The target is a protein of the HigA family, the antitoxin half of a bacterial toxin–antitoxin pair. The binder is a nanobody of 125 residues. Every structure and every binding outcome described here is computational: a prediction from modelling, not a laboratory measurement. Whether any of these designs truly binds is unknown.

Target sequence: MTSRSSTITEGGTAVHTQPTNPFHPGELLREEFLDPMGITQAEFAQRIGWTRARLNELIRGKRGVTAEAALDLADTLGTSAKLWMNLQATYDLDRAAKSRRVA

Starting design: QVQLQESGGGTVQPGGSLKLSCSAAPERAGERFAMGWFRQAPGQEREFVAGIGYGGRLTYYADSVKGRFTISRDNAMNAVYLQMNSVKAEDTAVYYCAAMPRWGDLDNEDNYDYWGQGTQVTVSS

Predicted starting complex, target first:
């Protein structure tokens, strides 16, 4: 709405306590890893050892990153598994926080 | 080879602000990299400051700069920026821009193949 709560104990007007729209880990996988390197979902599914359907569900935000998925992603992409677990946790916390707030 | 050039360094008072820039000239047109800022103070090891992914949505910050520094990029201009706010004496260092051509963690120095020459930032009263 046009009016929003902008006050807190410290008096700030634009204090943000959480990201406005944290991204699903699957969206970040596509946008930050696959697309920049020109890797298709079919090709990546083959590399990581997942079915195309499983990979697509992650990318579309219908499936989260479990610890096992994080290990697979880390092994395939050369990242830490912690990267993927942190992205999932951030997404989950944002969704939970939004669930607790009424516009 | 990718050529990286930092700019924007200088002297700033504690609590002040400074914006660093890094221009990248990739060898192949359209090629993009994840990018990072590192810094090294005299007598200390180089440390990670901030990193940004190719798309600009994946960012990571050292705990010492969270909430004070912001990394951003403009892919049309092949530029990466570090906005430094609320600077402290501890931020005095040479700041390096670096590029990561392969997948990897943004905060891992070993993933960065290309490095700029560095720009001095001095925080003094």
């Amino acid at each position: 709405m046009t009016s929003r709560s902008s006050t807190i104990t410290e008096g700030g007007t634009a204090v943000h306590t959480q990201p406005t729209n944290p991204f699903h880990p699957g969206e970040l996988l596509r946008e930050e890893f696959l697309d920049p390197m020109g890797i298709t979902q079919a090709e990546f599914a083959q590399r990581i050892g997942w079915t195309r359907a499983r990979l697509n569900e992650l990318i579309r935000g219908k499936r989260g990153v479990t610890a096992e998925a994080a290990l697979d992603l880390a092994d395939t992409l050369g990242t830490s598994a912690k990267l993927w677990m942190n992205l999932q946790a951030t997404y989950d916390l944002d969704r939970a926080a939004k669930s607790r707030r009424v516009a | 080879q990718v050529q990286l050039q930092e700019s924007g360094g200088g002297t700033v008072q504690p609590g002040g602000s400074l914006k660093l820039s890094c221009s990248a000239a990739p060898e192949r047109a359209g090629e993009r990299f994840a990018m990072g800022w590192f810094r090294q103070a005299p007598g200390q090891e180089r440390e990670f400051v901030a990193g940004i992914g190719y798309g600009g949505r994946l960012t990571y910050y050292a705990d010492s700069v969270k909430g004070r520094f912001t990394i951003s990029r403009d892919n049309a201009m092949n530029a990466v920026y570090l906005q430094m706010n609320s600077v402290k004496a501890e931020d005095t260092a040479v700041y390096y821009c670096a590029a990561m051509p392969r997948w990897g963690d943004l905060d891992n120095e070993d993933n960065y193949d290309y490095w700029g020459q560095g720009t001095q930032v001095t925080v003094s009263s």

Residues are counted straight along each chain, not by an antibody numbering scheme.

The starting design sits over a patch built from the target's Glu31, Glu32 and Phe33, with Pro36 and Met37 to one side and Leu77 to Ser80 to the other. The second binding loop (CDR2) supplies most of the contact. The backbones of Tyr54, Gly55, Gly56 and Arg57 all hydrogen-bond to the target's Glu32. The side chain of Arg57 rests on the target's Phe23 and forms salt bridges with Glu27 and Glu31, while Leu58 covers Glu32 and Phe33. From the third loop (CDR3), Trp103 lies against the target's Phe33, Met37, Ile39 and Leu77 and hydrogen-bonds to the backbone of Phe33. Nearby, Asp105 hydrogen-bonds to Ser80. This is the first current lead.

## Round 1: positions 102 and 105

Interface score for arginine 102 to proline with aspartate 105 to arginine, against the target: likely far worse than that of the current lead, which stays. Both positions are in CDR3. Arg102 only grazes the target's Met37, but Asp105 touches Thr79 and Ser80 and hydrogen-bonds to both the backbone and side chain of Ser80. The model finds no reliable placement for the variant, so there are no new contacts to read. Reversing the charge at 105 probably costs the Ser80 bonds, though the proline may share the blame.

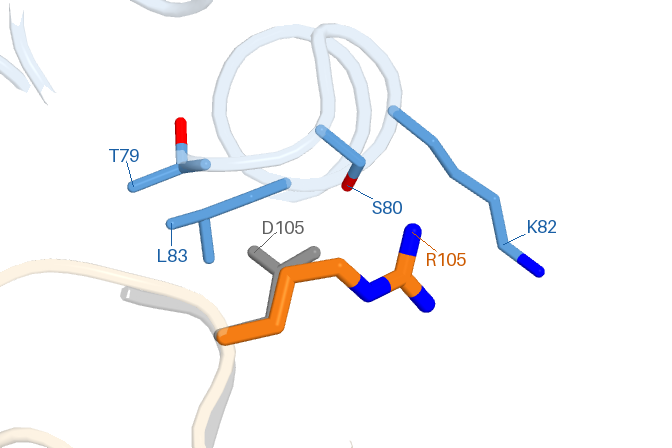
Aspartate 105 to arginine near the target's Thr79 and Ser80, with the old side chain gray, the new one orange and the target's residues blue. Only one of the repeated predictions is pictured each time, with dashes for its possible hydrogen bonds; only those that persist from model to model count as bonds in the text.

## Round 2: positions 56 and 58

The short version for glycine 56 to histidine with leucine 58 to glutamate: likely much worse binding, and the current lead stays. In CDR2, the backbone of Gly56 bonds to the target's Glu32, and Leu58 covers Glu32 and Phe33. Again the variant has no trustworthy pose. A plausible reason is that the new glutamate brings negative charge to a spot already lined by the target's acidic Glu32, where an oily side chain had been. The histidine's share cannot be separated.

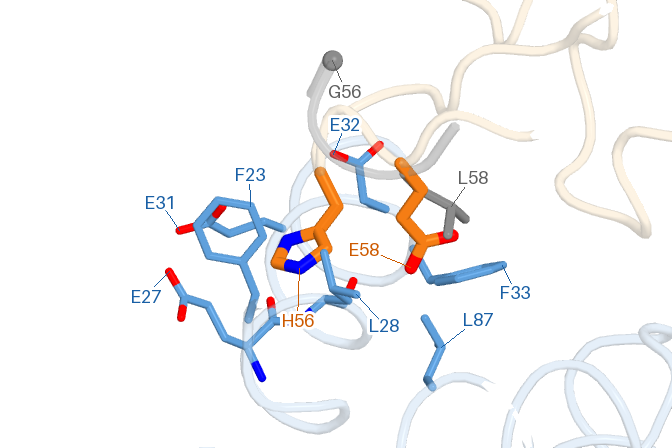
Leucine 58 to glutamate and glycine 56 to histidine, near the target's Glu31, Glu32 and Phe33.

## Round 3: positions 54 and 103

For tyrosine 54 to histidine with tryptophan 103 to tyrosine, the model expects binding to fall, and the current lead stays. His54 keeps the backbone bond to the target's Glu32 but loses Tyr54's packing on Pro36. Tyr103 still touches the target's Phe33 and Met37, but gives up Ile39, Leu77 and the hydrogen bond to the backbone of Phe33. The pose shifts: Leu58 gains Leu83 and Tyr60 gains Gly11, while Arg57 loses its salt bridge with Glu27. The likely cost is lost aromatic surface, from either swap or both.

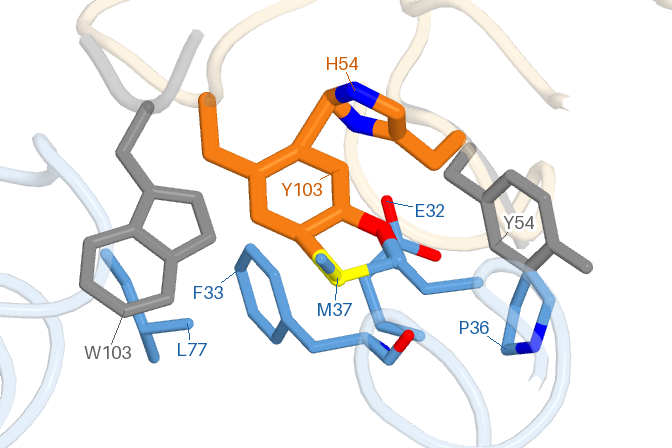
Tryptophan 103 to tyrosine and tyrosine 54 to histidine, near the target's Phe33, Pro36, Met37 and Leu77.

## Round 4: position 57

By the model's reckoning, the arginine 57 to leucine variant is a far stronger binder than the current lead, and it takes over that role. The swap gives up the salt bridges with the target's Glu27 and Glu31. In exchange, Leu57 packs on Leu28 as well as Phe23, keeps its backbone bond to Glu32, and adds a backbone-to-backbone bond with Ile8. The pose shifts and its neighbors gain too: Tyr54 reaches Met37, Leu58 reaches Ile8, and Gly55 pairs backbone to backbone with Glu32. An oily side chain probably suits Phe23 and Leu28 better than a charged one does.

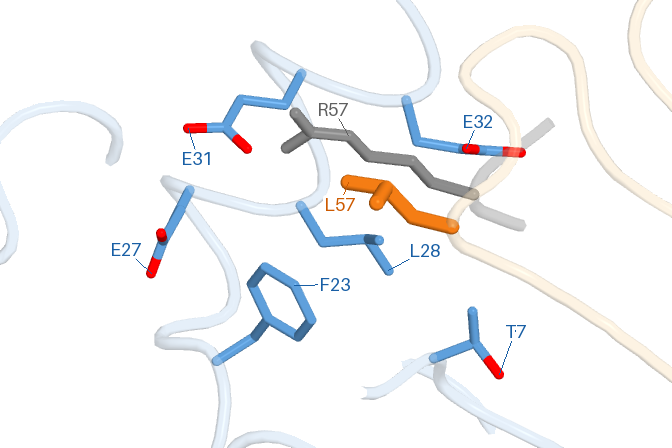
Arginine 57 to leucine, near the target's Phe23, Leu28, Glu31 and Glu32.

## Round 5: positions 59 and 104

Interface score for threonine 59 to glutamine with glycine 104 to threonine, against the target: likely worse than that of the current lead, which stays. Before the swaps, Thr59 packs on the target's Thr7, bonds to Thr9, and pairs backbone to backbone with Ile8 and Glu10. Gln59 merely brushes Thr7 and Ile8. At 104, a backbone pairing with Leu77 gives way to slight contact with Gly78. The pose shifts, and Trp103 loses Ile39 and Phe44. New contacts, including a bond from Tyr60 to Glu10, do not seem to compensate. The longer glutamine may fit the strand edge poorly, but the pair leaves this open.

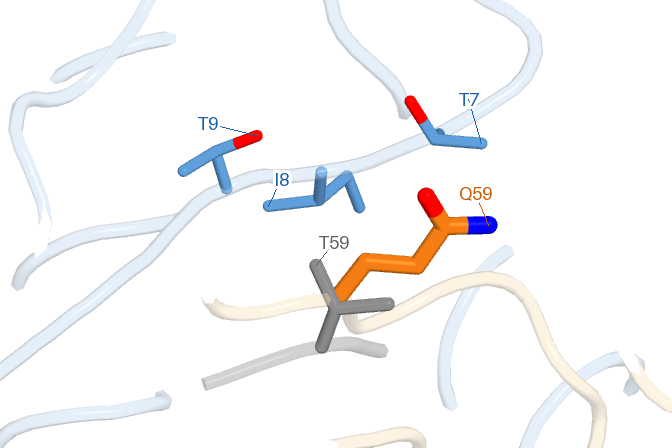
Threonine 59 to glutamine beside the target's Thr7, Ile8 and Thr9.

## Round 6: positions 57 and 103

The short version for leucine 57 to tyrosine with tryptophan 103 to tyrosine: likely much worse binding, and the current lead stays. The new contacts look rich. Tyr57 touches the target's His16, Phe23, Glu27 and Glu31 and bonds to Glu27, while Tyr103 bonds to Glu32 and pairs by backbone with Ser80. Yet Tyr57 loses Leu28 and the pairing with Ile8, Tyr103 loses Ile39, Phe44 and Leu77, and Gly55 loses its backbone pairing with Glu32. The added polar bonds probably do not repay the oily contact given up.

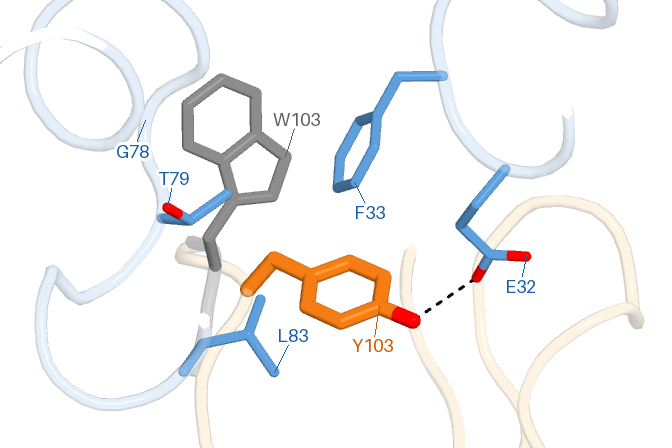
Tryptophan 103 to tyrosine, near the target's Glu32, Phe33, Thr79 and Leu83.

## Round 7: position 33

For phenylalanine 33 to leucine in the binder, the model expects binding to fall sharply, and the current lead stays. This first-loop (CDR1) residue has no steady contact with the target before or after. What changes is elsewhere: Gly55 loses its backbone pairing with the target's Glu32, and Tyr60 loses Gly11. The binder's Phe33 may therefore work indirectly, its aromatic bulk supporting the loops that do touch.

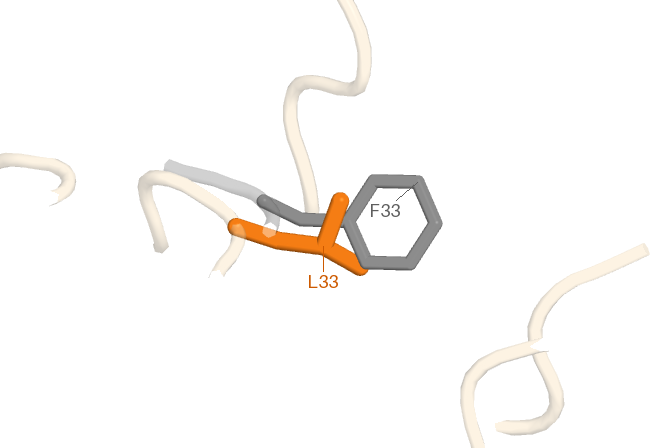
Phenylalanine 33 to leucine in the binder, with no target residue close enough to be drawn.

## Round 8: positions 29 and 34

By the model's reckoning, the variant with alanine 29 to proline and alanine 34 to valine is a stronger binder than the current lead, and it takes over. Neither CDR1 position touches the target steadily, before or after. The pose shifts so that Trp103 packs on the target's Gly78 and Thr79, while Leu57 and Thr59 lose backbone pairing with Ile8 and Thr59 loses its bond to Thr9. With contacts both won and lost, the contacts do not explain the gain, and the two swaps cannot be told apart.

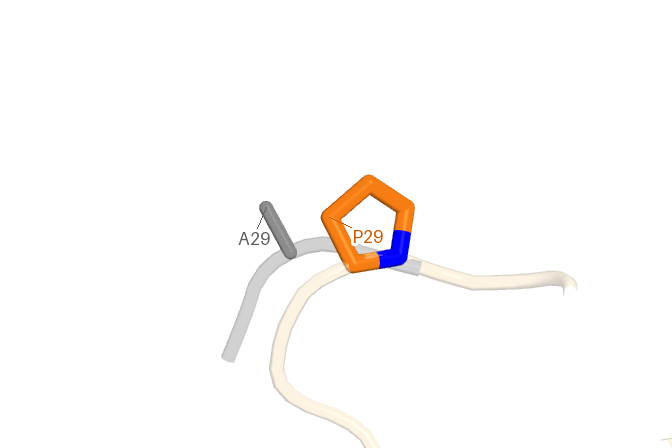
Alanine 29 to proline, with no target residue close enough to be drawn.

## Round 9: positions 32 and 53

Interface score for arginine 32 to serine with glycine 53 to leucine, against the target: likely far worse than that of the current lead, which stays. Arg32 packs on the target's Pro36, which Ser32 hardly reaches. Leu53, where glycine only grazed Glu32, now packs on Phe33, and Leu57 gains Glu32 as the pose shifts. More oily contact does not rescue the design. Leucine's bulk may disturb a loop that had a glycine there, but the contacts do not prove it.

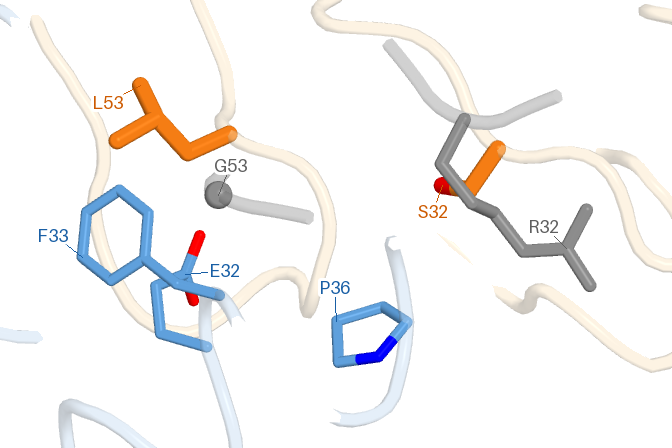
Glycine 53 to leucine and arginine 32 to serine, near the target's Glu32, Phe33 and Pro36.

## Round 10: positions 30 and 32

The short version for glycine 30 to glutamate with arginine 32 to tryptophan: likely much worse binding, and the current lead stays. Gly30 had only faint contact with the target's Pro36, and Glu30 has none that lasts. Trp32 trades Arg32's packing on Pro36 for packing on Met37. These small changes do not account for so large a drop, and neither swap can be singled out.

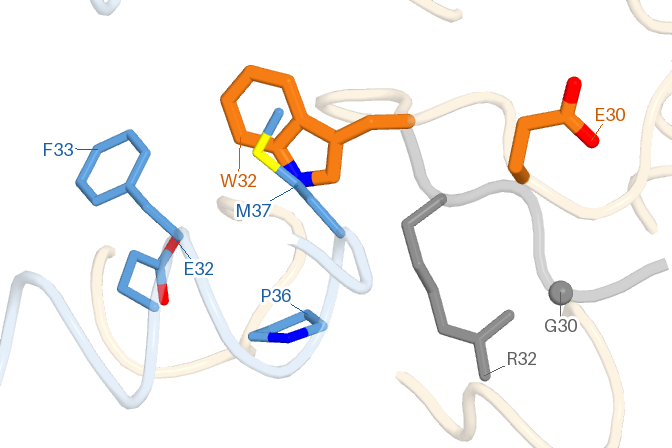
Arginine 32 to tryptophan and glycine 30 to glutamate, near the target's Pro36 and Met37.

## Round 11: positions 59 and 107

For threonine 59 to asparagine with aspartate 107 to glutamate, the model expects binding to hold, and the current lead stays. In the present pose Thr59 only brushes the target's Thr7 and Ile8; Asn59 packs on Thr7 and pairs by backbone with Ile8. Glu107 loses the faint touch Asp107 had on Gly11. Asparagine is small and polar, like threonine, which may be why it is tolerated here.

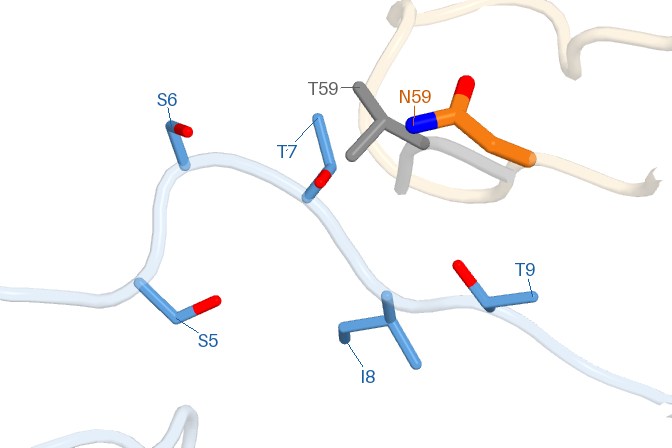
Threonine 59 to asparagine, near the target's Thr7, Ile8 and Thr9.

## Round 12: position 55

By the model's reckoning, the glycine 55 to proline variant is a far weaker binder than the current lead, which stays. Gly55 works entirely through its backbone, which bonds to the target's Glu32. With proline the model no longer settles on a dependable pose. Proline is rigid and lacks the backbone N–H that glycine has, so it probably cannot keep this arrangement.

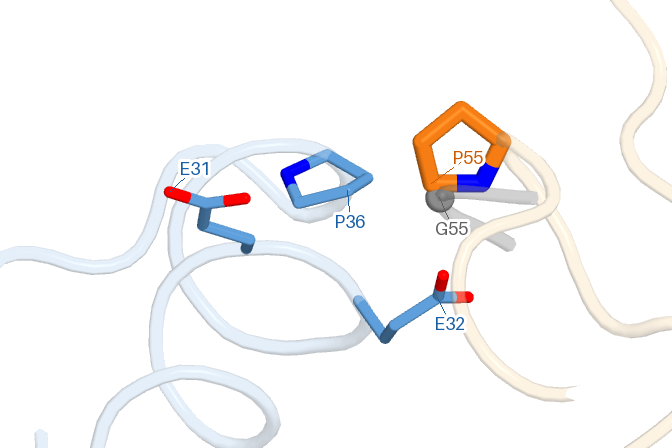
Glycine 55 to proline, near the target's Glu31, Glu32 and Pro36.

## Round 13: positions 59 and 60

Interface score for threonine 59 to leucine with tyrosine 60 to valine, against the target: likely worse than that of the current lead, which stays. Leu59 packs on the target's Thr7, a little more than Thr59 managed. Val60, however, has no steady contact where Tyr60 packed on Glu10, and the pose shifts. The smaller valine probably falls short of Glu10, though leucine's part remains unknown.

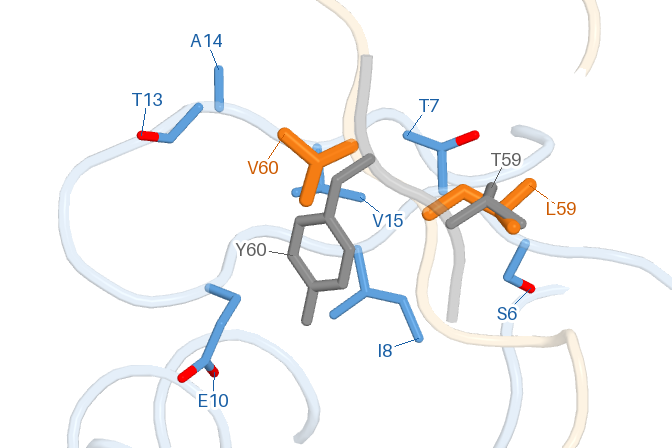
Tyrosine 60 to valine and threonine 59 to leucine, near the target's Thr7, Ile8 and Glu10.

## Round 14: positions 32 and 104

The short version for arginine 32 to threonine with glycine 104 to serine: likely better binding, and this variant becomes the current lead. Thr32 packs on the target's Met37, where Arg32 had packed on Pro36. Ser104 brushes Gly78 just as Gly104 did. A small, uncharged side chain may sit more comfortably beside Met37, but the swaps came together, and serine could contribute.

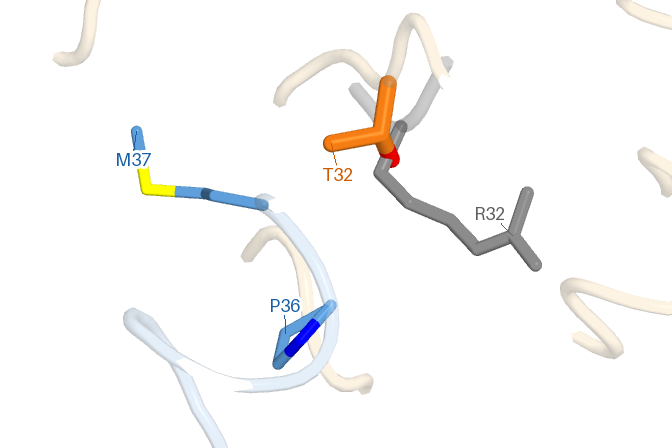
Arginine 32 to threonine, near the target's Pro36 and Met37.

## Round 15: positions 32 and 103

For threonine 32 to lysine with tryptophan 103 to phenylalanine, the model expects binding to fall, and the current lead stays. Lys32 loses the target's Met37 and only skims Pro36. Phe103 keeps the same partners as Trp103: Phe33, Gly78 and Thr79. Lysine's charge is a poor match for oily Met37, which may explain the loss, but phenylalanine's smaller ring system could matter as well.

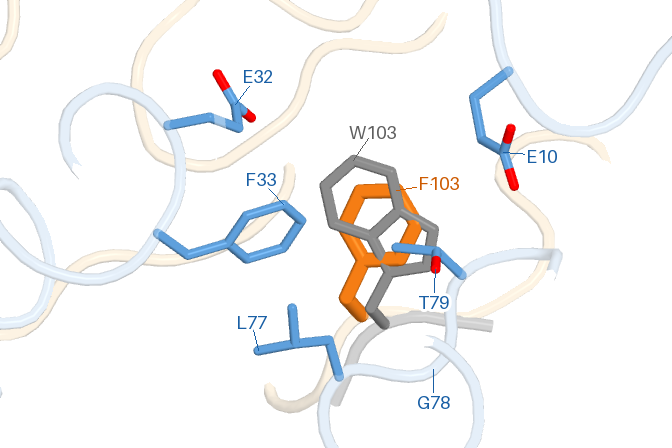
Tryptophan 103 to phenylalanine, near the target's Phe33, Gly78 and Thr79.

## Round 16: positions 55 and 56

By the model's reckoning, the variant with glycine 55 to tyrosine and glycine 56 to leucine is a far weaker binder than the current lead, which stays. Both glycines bond to the target's Glu32 through their backbones, and the variant has no reliable pose to compare. Two large side chains in place of none probably crowd this close approach; which one does more harm is unclear.

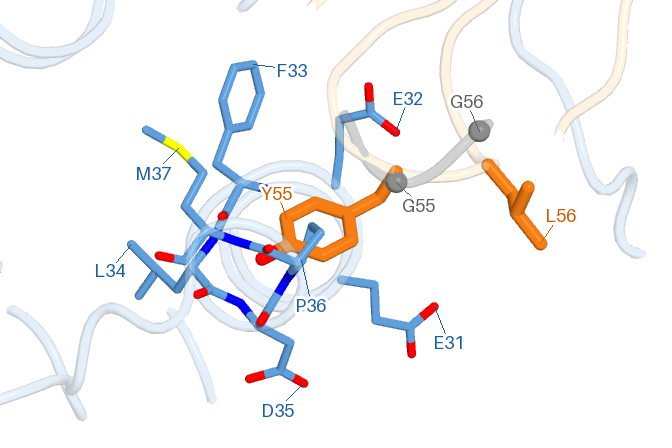
Glycine 55 to tyrosine and glycine 56 to leucine, near the target's Glu32, Phe33 and Pro36.

## Round 17: positions 54 and 55

Interface score for tyrosine 54 to glutamine with glycine 55 to serine, against the target: likely far worse than that of the current lead, which stays. Gln54 keeps the backbone bond to the target's Glu32 but loses all of Tyr54's packing on Phe33, Pro36 and Met37. Ser55 adds a side-chain bond to Glu32, yet loses the backbone-to-backbone pairing there, and the binder adopts a different pose. Polar glutamine is probably a poor stand-in for an aromatic ring on this oily surface, though serine may add to the damage.

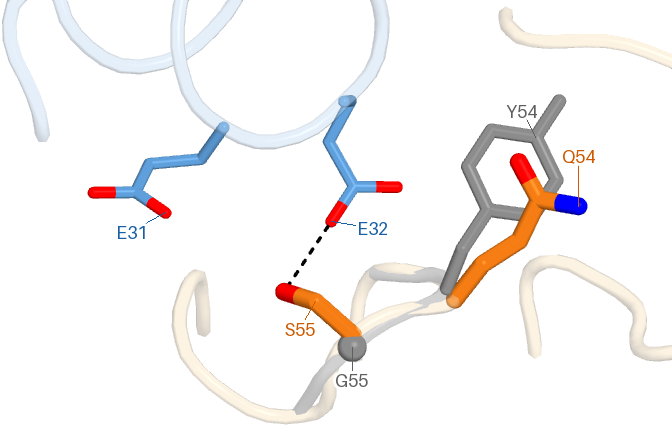
Tyrosine 54 to glutamine and glycine 55 to serine, near the target's Glu31 and Glu32.

## Where the design ends up

The overall best is the round 14 variant, predicted to bind far better than the starting design. It carries leucine 57, proline 29, valine 34, threonine 32 and serine 104.

Final design: QVQLQESGGGTVQPGGSLKLSCSAAPERPGETFVMGWFRQAPGQEREFVAGIGYGGLLTYYADSVKGRFTISRDNAMNAVYLQMNSVKAEDTAVYYCAAMPRWSDLDNEDNYDYWGQGTQVTVSS

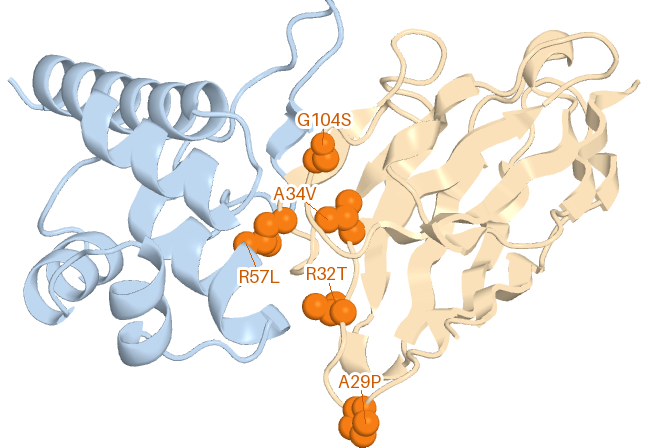
The whole final complex, with the target pale blue, the binder pale orange and the side chains that differ from the start shown as orange spheres.

## What this target wants from a binder

The predictions favor a CDR2 that lies close along the target's Glu32, bonding through its backbone and covering the oily surface around it. Position 57 gives the clearest lesson: leucine over the target's Phe23 and Leu28 outdoes arginine, even at the cost of salt bridges. Tyrosine there fares badly, but was tried only alongside a change at 103. Leucine 58 covers Ile8, Leu28, Phe33 and Leu83, and glutamate looks like a poor choice, though it was tried only together with histidine 56.

Position 55 should stay glycine. Proline alone is predicted to be very harmful, and pairs containing tyrosine or serine also fail. Keeping glycine at 56 is prudent, though its swaps were never tested alone. Position 54 favors tyrosine, whose ring covers Phe33, Pro36 and Met37; histidine and glutamine both lose packing.

At 103, tryptophan against Phe33, Gly78 and Thr79 remains the safest choice, since tyrosine and phenylalanine appear only in losing pairs. At 32, threonine beside Met37 is favored over arginine, with the caveat that serine 104 arrived with it. Position 59 seems to accept a small polar residue, and tyrosine 60 is worth keeping for Glu10. Away from the contact surface, the binder's own Phe33 should stay, because even a change to leucine is predicted to cost a great deal.

Above all, the predictions favor keeping oily and aromatic cover over trading it for extra polar bonds, and avoiding bulk or stiffness where the glycines meet Glu32.